Mutating a nanobody against a bacterial zinc-ribbon protein

The target was a bacterial zinc-ribbon domain-containing protein, with the sequence: MRTPAGTECRHYYEDFNRGRQTQECRLIKANTRSLPWTPPLCAKCRVPDVLRANGSPHLRLELTVRKRFGLFTALELTGYCGRHGRPVPDLMRGCEACAAED

The starting binder was a nanobody, numbered sequentially along its chain: EVQLVESGGGLVQPGRSLTLSCAASGFTFSPSPMGWYRQAPGKQRELVAAIRDGRTNYADSVKGRFTISRDNAKNSIYLQMNSLRPEDTALYYCAAPFDEGYKYKDYWGQGTQVTVSS

Co-folded model of the target and the binder:
Amino acid sequence: MRTPAGTECRHYYEDFNRGRQTQECRLIKANTRSLPWTPPLCAKCRVPDVLRANGSPHLRLELTVRKRFGLFTALELTGYCGRHGRPVPDLMRGCEACAAED
Amino acid sequence: EVQLVESGGGLVQPGRSLTLSCAASGFTFSPSPMGWYRQAPGKQRELVAAIRDGRTNYADSVKGRFTISRDNAKNSIYLQMNSLRPEDTALYYCAAPFDEGYKYKDYWGQGTQVTVSS
């Protein structure tokens, strides 16, 4: 769905029908180590860019909200390859092992 | 390379004042958040004060006594420490989180020692 920041993100969900006021990021909702998601966080989120650049069905993302310096919230985005079970340090480039398997 | 250099620490008597300085280089200084942490022997490092865009945050233990400030022209932050107590004795670190795209990396100085004793 289109995020509050105006970008398309498949992990963003909203429902305002019939008096409901639901907004969530499903990546953060699934992450029990994260602070709660808030709508302004989408303005600085790199997930939409990663998904456009790296369409691998094996990419598994973890998005975490952290409070830094007691003053601001920051996003931490990490990922791993579900096929090869290893971290993907450059999410835009994707898993090197997947790229090597032709 | 990001560098943070603290200065202004020393030995002072209780009730006196000190000003710490931190000069930053190797990144776009404004509007980056910055702060001061301290670590006393045998204790965990704790946040003392932070500043971003004129907004500040202070540890409860220093609120009303310490003031963080920022001079963007000098790429520096300062910590004015008034009414110093023996409990303020610690190694004081300047810190800056730097946005590396997917996460922030914290940069730390080497620290400057503040000792408050009779």
């Amino acid at each position: 769905m289109r995020t509050p920041a105006g970008t398309e993100c498949r992990h963003y969900y909203e429902d305002f029908n019939r008096g409901r006021q639901t907004q969530e990021c499903r990546l953060i909702k699934a992450n029990t180590r994260s602070l709660p998601w808030t709508p302004p966080l989408c303005a600085k989120c790199r997930v939409p860019d990663v998904l456009r650049a790296n369409g691998s069905p094996h990419l598994r993302l973890e998005l975490t909200v952290r409070k830094r310096f007691g003053l601001f919230t920051a996003l931490e985005l990490t990922g791993y390859c579900g096929r090869h079970g290893r971290p993907v340090p450059d999410l835009m480039r994707g898993c090197e092992a997947c790229a090597a398997e032709d | 390379e990001v560098q943070l250099v603290e200065s202004g620490g020393g030995l002072v008597q209780p009730g006196r004042s000190l000003t710490l300085s931190c000069a930053a280089s190797g990144f776009t200084f404004s509007p980056s958040p910055m702060g001061w942490y301290r670590q006393a022997p045998g204790k965990q490092r704790e946040l003392v004060a932070a500043i971003r865009d004129g907004r500040t945050n202070y540890a409860d233990s220093v609120k009303g006594r310490f003031t963080i400030s920022r001079d963007n022209a000098k790429n520096s932050i300062y910590l004015q420490m008034n009414s110093l107590r023996p409990e303020d004795t610690a190694l004081y670190y300047c810190a800056a989180p730097f946005d590396e795209g997917y996460k922030y990396k914290d940069y730390w100085g080497q620290g400057t020692q503040v000792t408050v004793s009779s």

Binding was never measured; all structures and outcomes here were computed predictions.

The first step changed the binder from P to T at position 33 in CDR1 and from Y to L at position 104 in CDR3. Both old residues lay against target F72, and Y104 also met A74. The prediction placed the pair above the starting design, and it became the parent, the design on which further mutations were made. T33 touched target F69 as well as F72, while L104 lay among R66, R68, A74, L75 and E76. Leucine may have fitted these strands better than a bulky ring, although this step did not separate the two mutations.

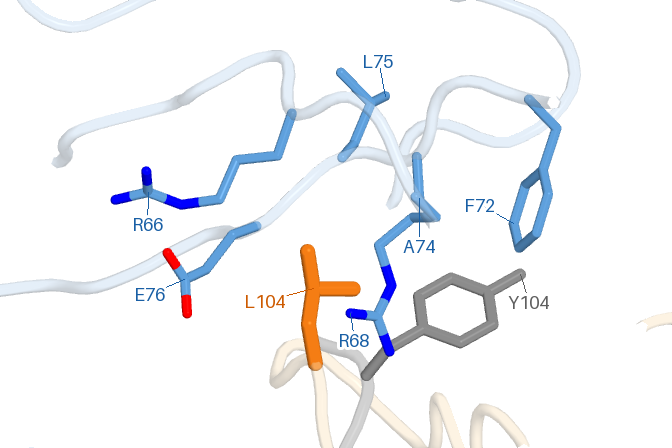
Y to L at position 104, old side chain gray and new orange, with target R66, R68, F72, A74 and E76 in blue. Each close-up shows one of several predicted models, with close polar atoms joined by dashes; the description keeps to bonds found in a majority of the models.

The second step made two CDR3 mutations, P to V at position 97 and F to V at position 98. P97 had rested on target F69 and F72, while F98 only grazed R68. Modelling suggested much poorer binding, and the parent was kept. V97 retained only F69, V98 made no lasting contact, and binder L104 lost target R66 and R68, perhaps because the loop settled differently.

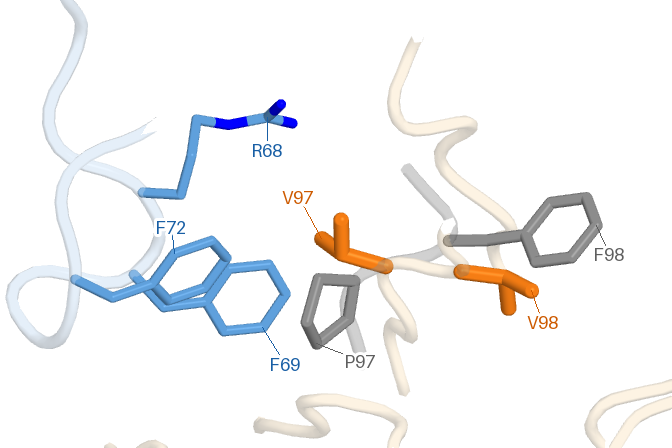
P to V at position 97 and F to V at position 98, with target R68, F69 and F72.

Next came R to W at position 55 in CDR2, with P to Y at position 97. R55 had hydrogen-bonded to the backbone of target L71, and P97 had met F69 and F72. Predicted binding worsened sharply. The variant could not be placed reliably on the target, so crowding by the two large rings remained a conjecture.

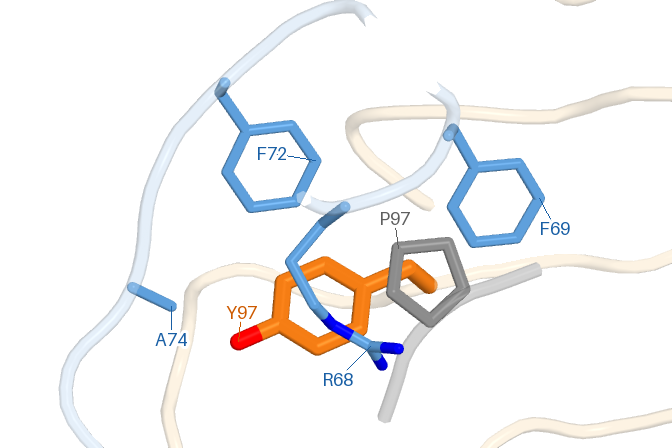
P to Y at position 97, overlaid on the parent's pose, with target R68, F69, F72 and A74.

The fourth step paired P to V at position 97 with D to Y at position 99. The proline had touched target F69 and F72, and the aspartate had formed a salt bridge with R68. This variant was expected to bind better and became the parent. V97 reached all three of those target residues, while Y99 lay against F72 and L75 and hydrogen-bonded to the L75 backbone. Tyrosine's combination of ring and hydroxyl plausibly outweighed the lost charge pair.

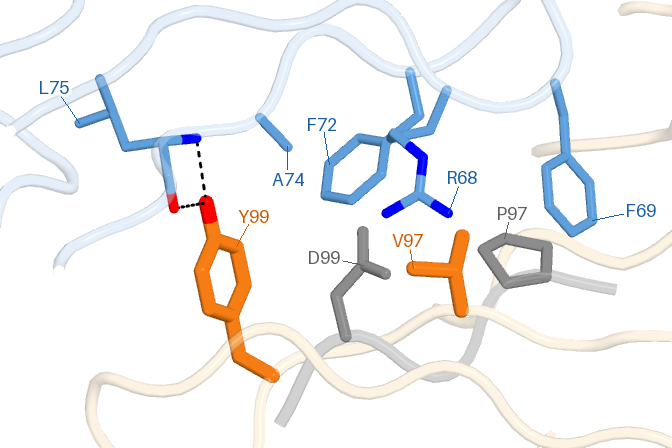
P to V at position 97 and D to Y at position 99, with target R68, F69, F72 and L75.

The fifth step combined N to V at position 57 in CDR2 with K to W at position 103 in CDR3. N57 had touched target L71 and hydrogen-bonded to the F69 backbone, and K103 had bonded to the P89 backbone. The pair was predicted to reduce affinity greatly, and no dependable complex emerged. Valine's side chain cannot form hydrogen bonds, but either mutation could have been responsible.

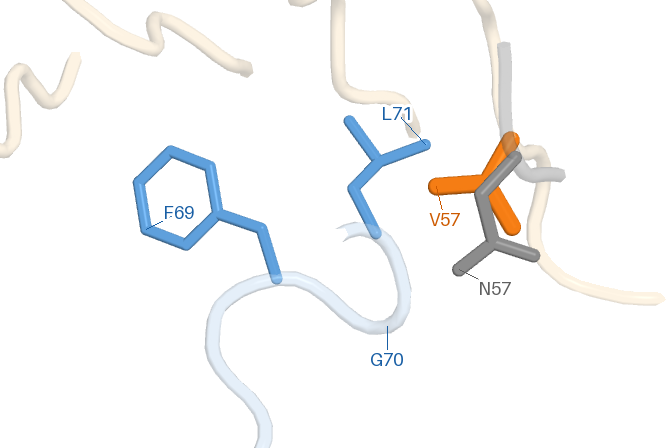
N to V at position 57, with target F69, G70 and L71.

Y to R at position 99 then replaced the ring that met target F72 and L75. The computed change in binding was a large decrease, with no trustworthy pose. Arginine probably could not reproduce the ring's packing, and its charge may have been unwelcome on an arginine-rich surface.

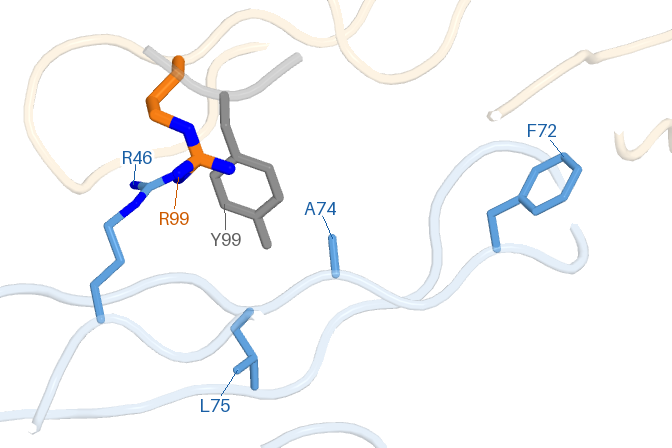
Y to R at position 99, with target R46, F72, A74 and L75.

The seventh step, N to Y at position 57, replaced the amide that bonded to the target's F69 backbone and touched L71. The prediction put it far below the parent. Y57 still touched L71, but the F69 bond disappeared, as did the bond from binder R55 to the L71 backbone. This target loop apparently needed a compact hydrogen-bonding partner.

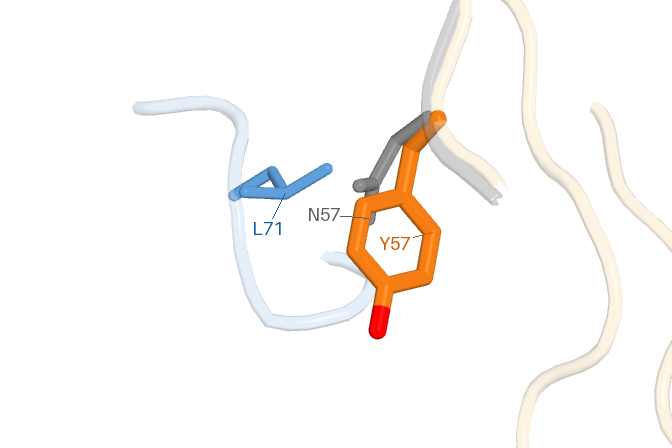
N to Y at position 57, with target L71 and the parent overlaid on the new pose.

The eighth step introduced G to M at position 35 in CDR1 and A to V at position 95 in CDR3. G35 had brushed target F69, and A95 had sat against it. The calculation suggested poorer binding. M35 reached F69, but binder T33, Y37, L47 and V95 no longer held it. The added bulk seemed to fill the space that had received the target's ring.

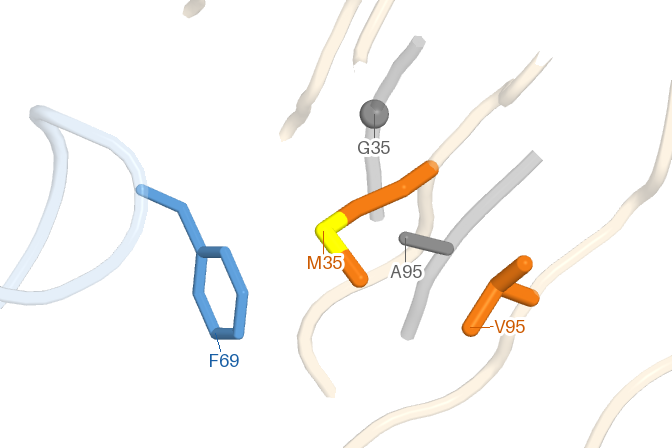
G to M at position 35 and A to V at position 95, with target F69.

A to W at position 95 came next, with V to W at position 97. Both old residues had touched target F69, and V97 also R68 and F72. Modelled binding worsened. The binder shifted, placing W95 against target R68 and W97 against R66, R68, F72 and A74, while binder T33 and Y37 lost F69. The new contacts probably did not repay the loosened hold on that ring.

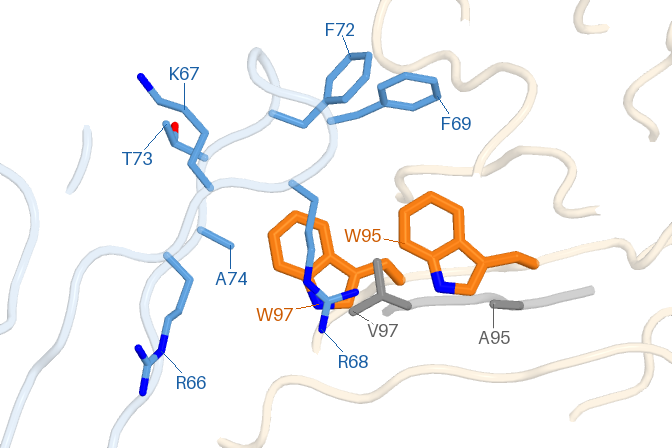
A to W at position 95 and V to W at position 97, with target R66, R68, F69, F72 and A74.

The tenth step joined Y to S at position 99 with D to Y at position 106, also in CDR3. Y99 had engaged target F72 and L75, and D106 had formed a salt bridge with R68. The variant was expected to be far less able to bind. Its placement was uncertain, and loss of the Y99 ring, though a plausible cause, was not isolated.

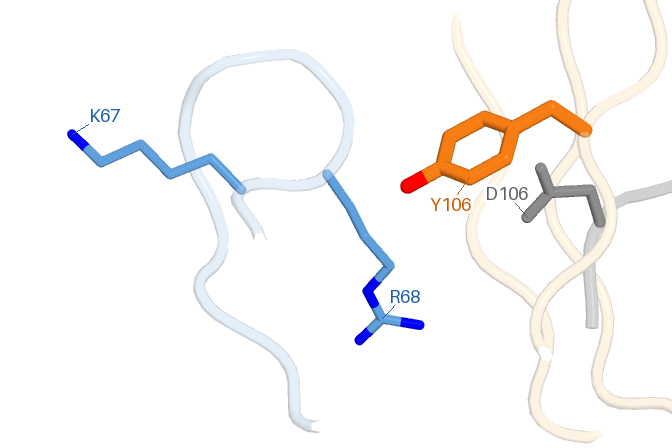
D to Y at position 106, with target K67 and R68.

F to V at position 98 altered a CDR3 residue that had no stable contact with the target. It was predicted to enhance affinity and was carried forward. V98 also stayed clear of the target, so the effect was presumably indirect. Binder A50 gained target F72, R52 bonded to the T73 backbone, and D53 formed a salt bridge with K44, while some contacts lapsed, including that of Y99 with F72. The new parent differed from the second step's variant only in having tyrosine instead of aspartate at position 99, which underlined that tyrosine's value.

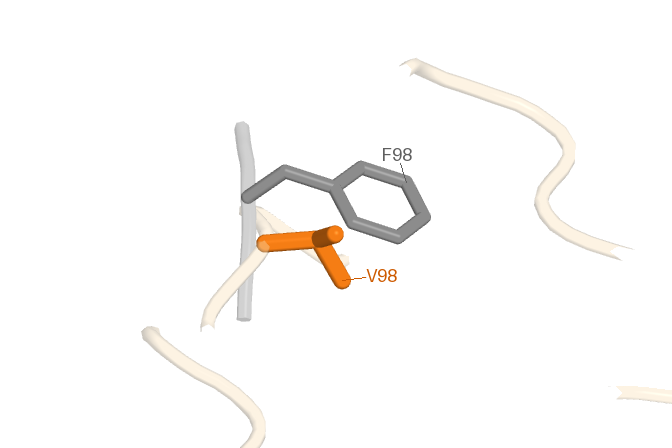
F to V at position 98, with no target residue near enough to be drawn.

The twelfth step made two CDR2 mutations, A to W at position 50 and R to W at position 52. A50 had touched target F69 and F72, and R52 had met F72 and the T73 backbone. Computed binding fell steeply, and no reliable pose was found. Two tryptophans may have left too little room for the target's own rings.

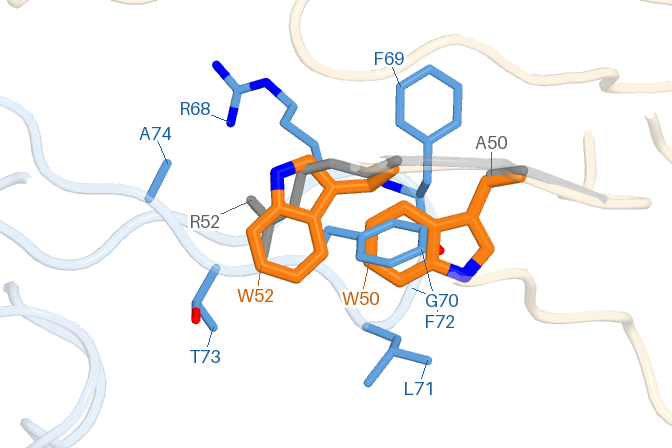
A to W at position 50 and R to W at position 52, overlaid on the parent's pose, with target F69, L71, F72 and T73.

Y to D at position 99 was then combined with L to S at position 104. Y99 had held target L75, while L104 had touched R66, R68, A74 and E76, bonding to E76 through its own backbone. The prediction ranked the pair far below the parent and gave no clear placement. Small polar side chains probably left much of the strand surface uncovered.

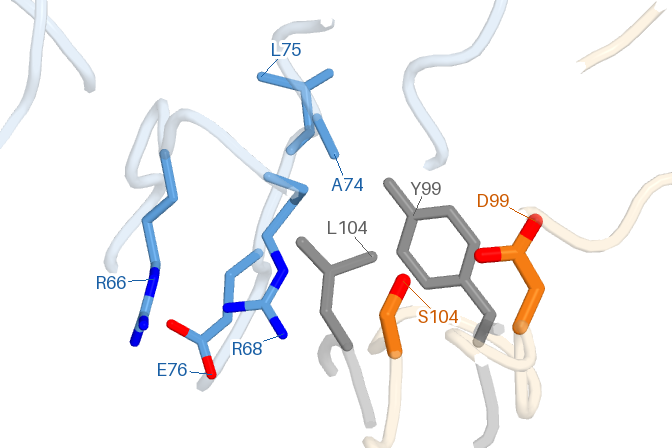
Y to D at position 99 and L to S at position 104, with target R66, R68, A74, L75 and E76.

The fourteenth step, D to T at position 106, replaced the carboxylate paired with target R68. Modelling suggested essentially unchanged binding, and the parent was retained. T106 only skimmed R68, implying that the salt bridge added little, as is common for charge pairs exposed to water.

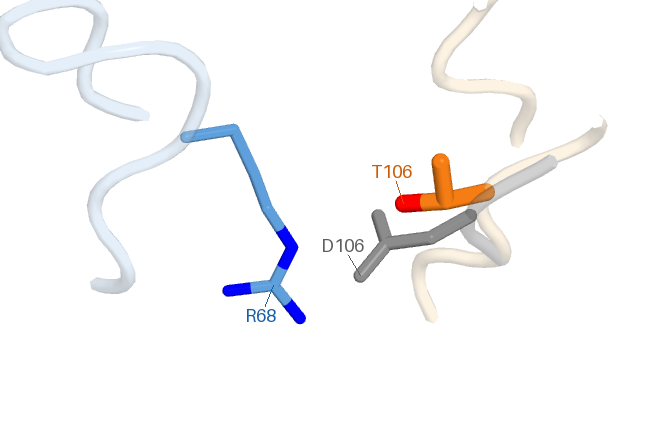
D to T at position 106, with target R68.

L to Y at position 104 restored the original residue where leucine had met target R66, R68, A74 and E76. Predicted binding became much worse. Y104 lay against F72 and A74 instead, and CDR2 lost the contacts of A50 with target F72, R52 with T73 and D53 with K44. This single mutation supported leucine's contribution, and suggested that the ring disturbed the fit well beyond its own site.

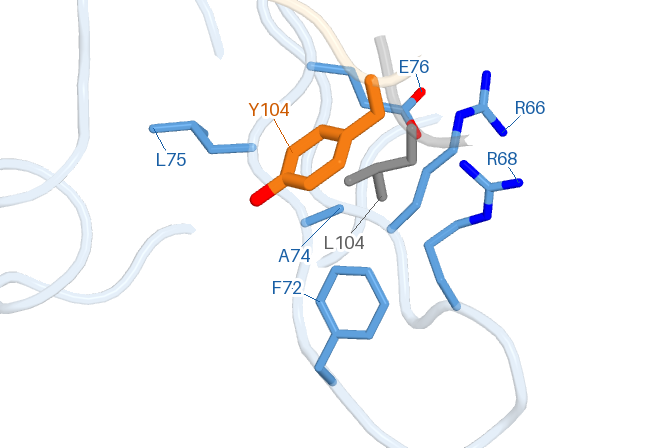
L to Y at position 104, with target R66, R68, F72, A74 and E76.

The sixteenth step brought Y to Q at position 99, beside target L75, and L to I at position 104, beside R66, R68, A74 and E76. The variant was expected to bind far less well and had no convincing pose. Glutamine lacks the ring and isoleucine branches closer to the backbone, and either difference could have spoiled the packing.

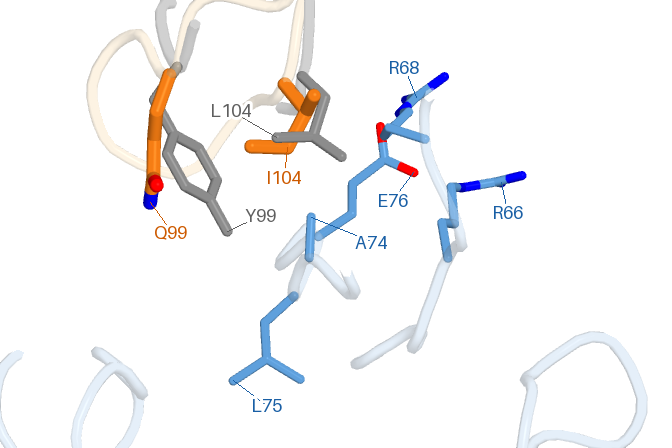
Y to Q at position 99 and L to I at position 104, with target R66, R68, A74, L75 and E76.

N to D at position 57 changed the residue that bonded to the target's F69 backbone and touched L71 and F72. It was predicted to reduce affinity severely. D57 kept both packing contacts, but its hydrogen bond moved to the L71 backbone. Aspartate matches asparagine in size but lacks its side-chain donor, so the F69 bond again appeared important.

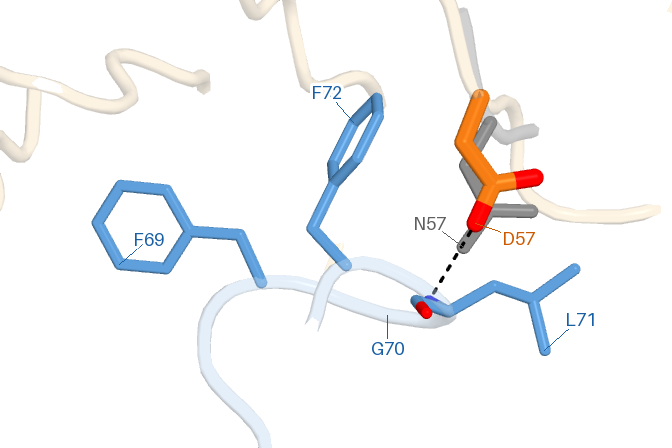
N to D at position 57, with target F69, G70, L71 and F72.

The best design was the parent established at the eleventh step, carrying the new residues T33, V97, V98, Y99 and L104. It was predicted to bind far better than the starting nanobody, through a confidently modelled interface.

Its sequence was: EVQLVESGGGLVQPGRSLTLSCAASGFTFSPSTMGWYRQAPGKQRELVAAIRDGRTNYADSVKGRFTISRDNAKNSIYLQMNSLRPEDTALYYCAAVVYEGYKLKDYWGQGTQVTVSS

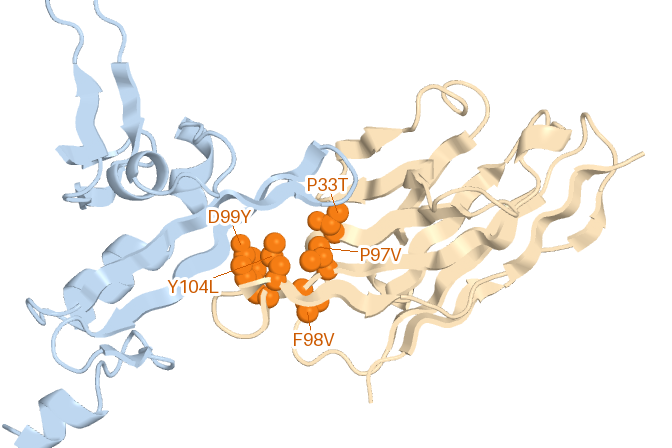
The final complex, with the target pale blue, the binder pale orange and the mutated side chains as orange spheres.

The predictions favored a binder that left room for the target's F69 and F72. Compact residues at binder positions 33, 35, 50, 95 and 97, together with framework Y37 and L47, accommodated these rings, and variants that put methionine or large aromatics among the compact positions fared worse. Position 57 favored asparagine, bonded to the F69 backbone, over tyrosine or aspartate.

Along the target's strands, the predictions favored tyrosine at binder position 99 and leucine at 104, helped indirectly by valine at 98. Binder Y102 covered target R46, V50, L77 and L91 but was never varied, and the salt bridge from binder D106 appeared dispensable. The changes to avoid were crowding F69, giving up the N57 amide, placing charged or small polar residues at position 99, and returning tyrosine to position 104.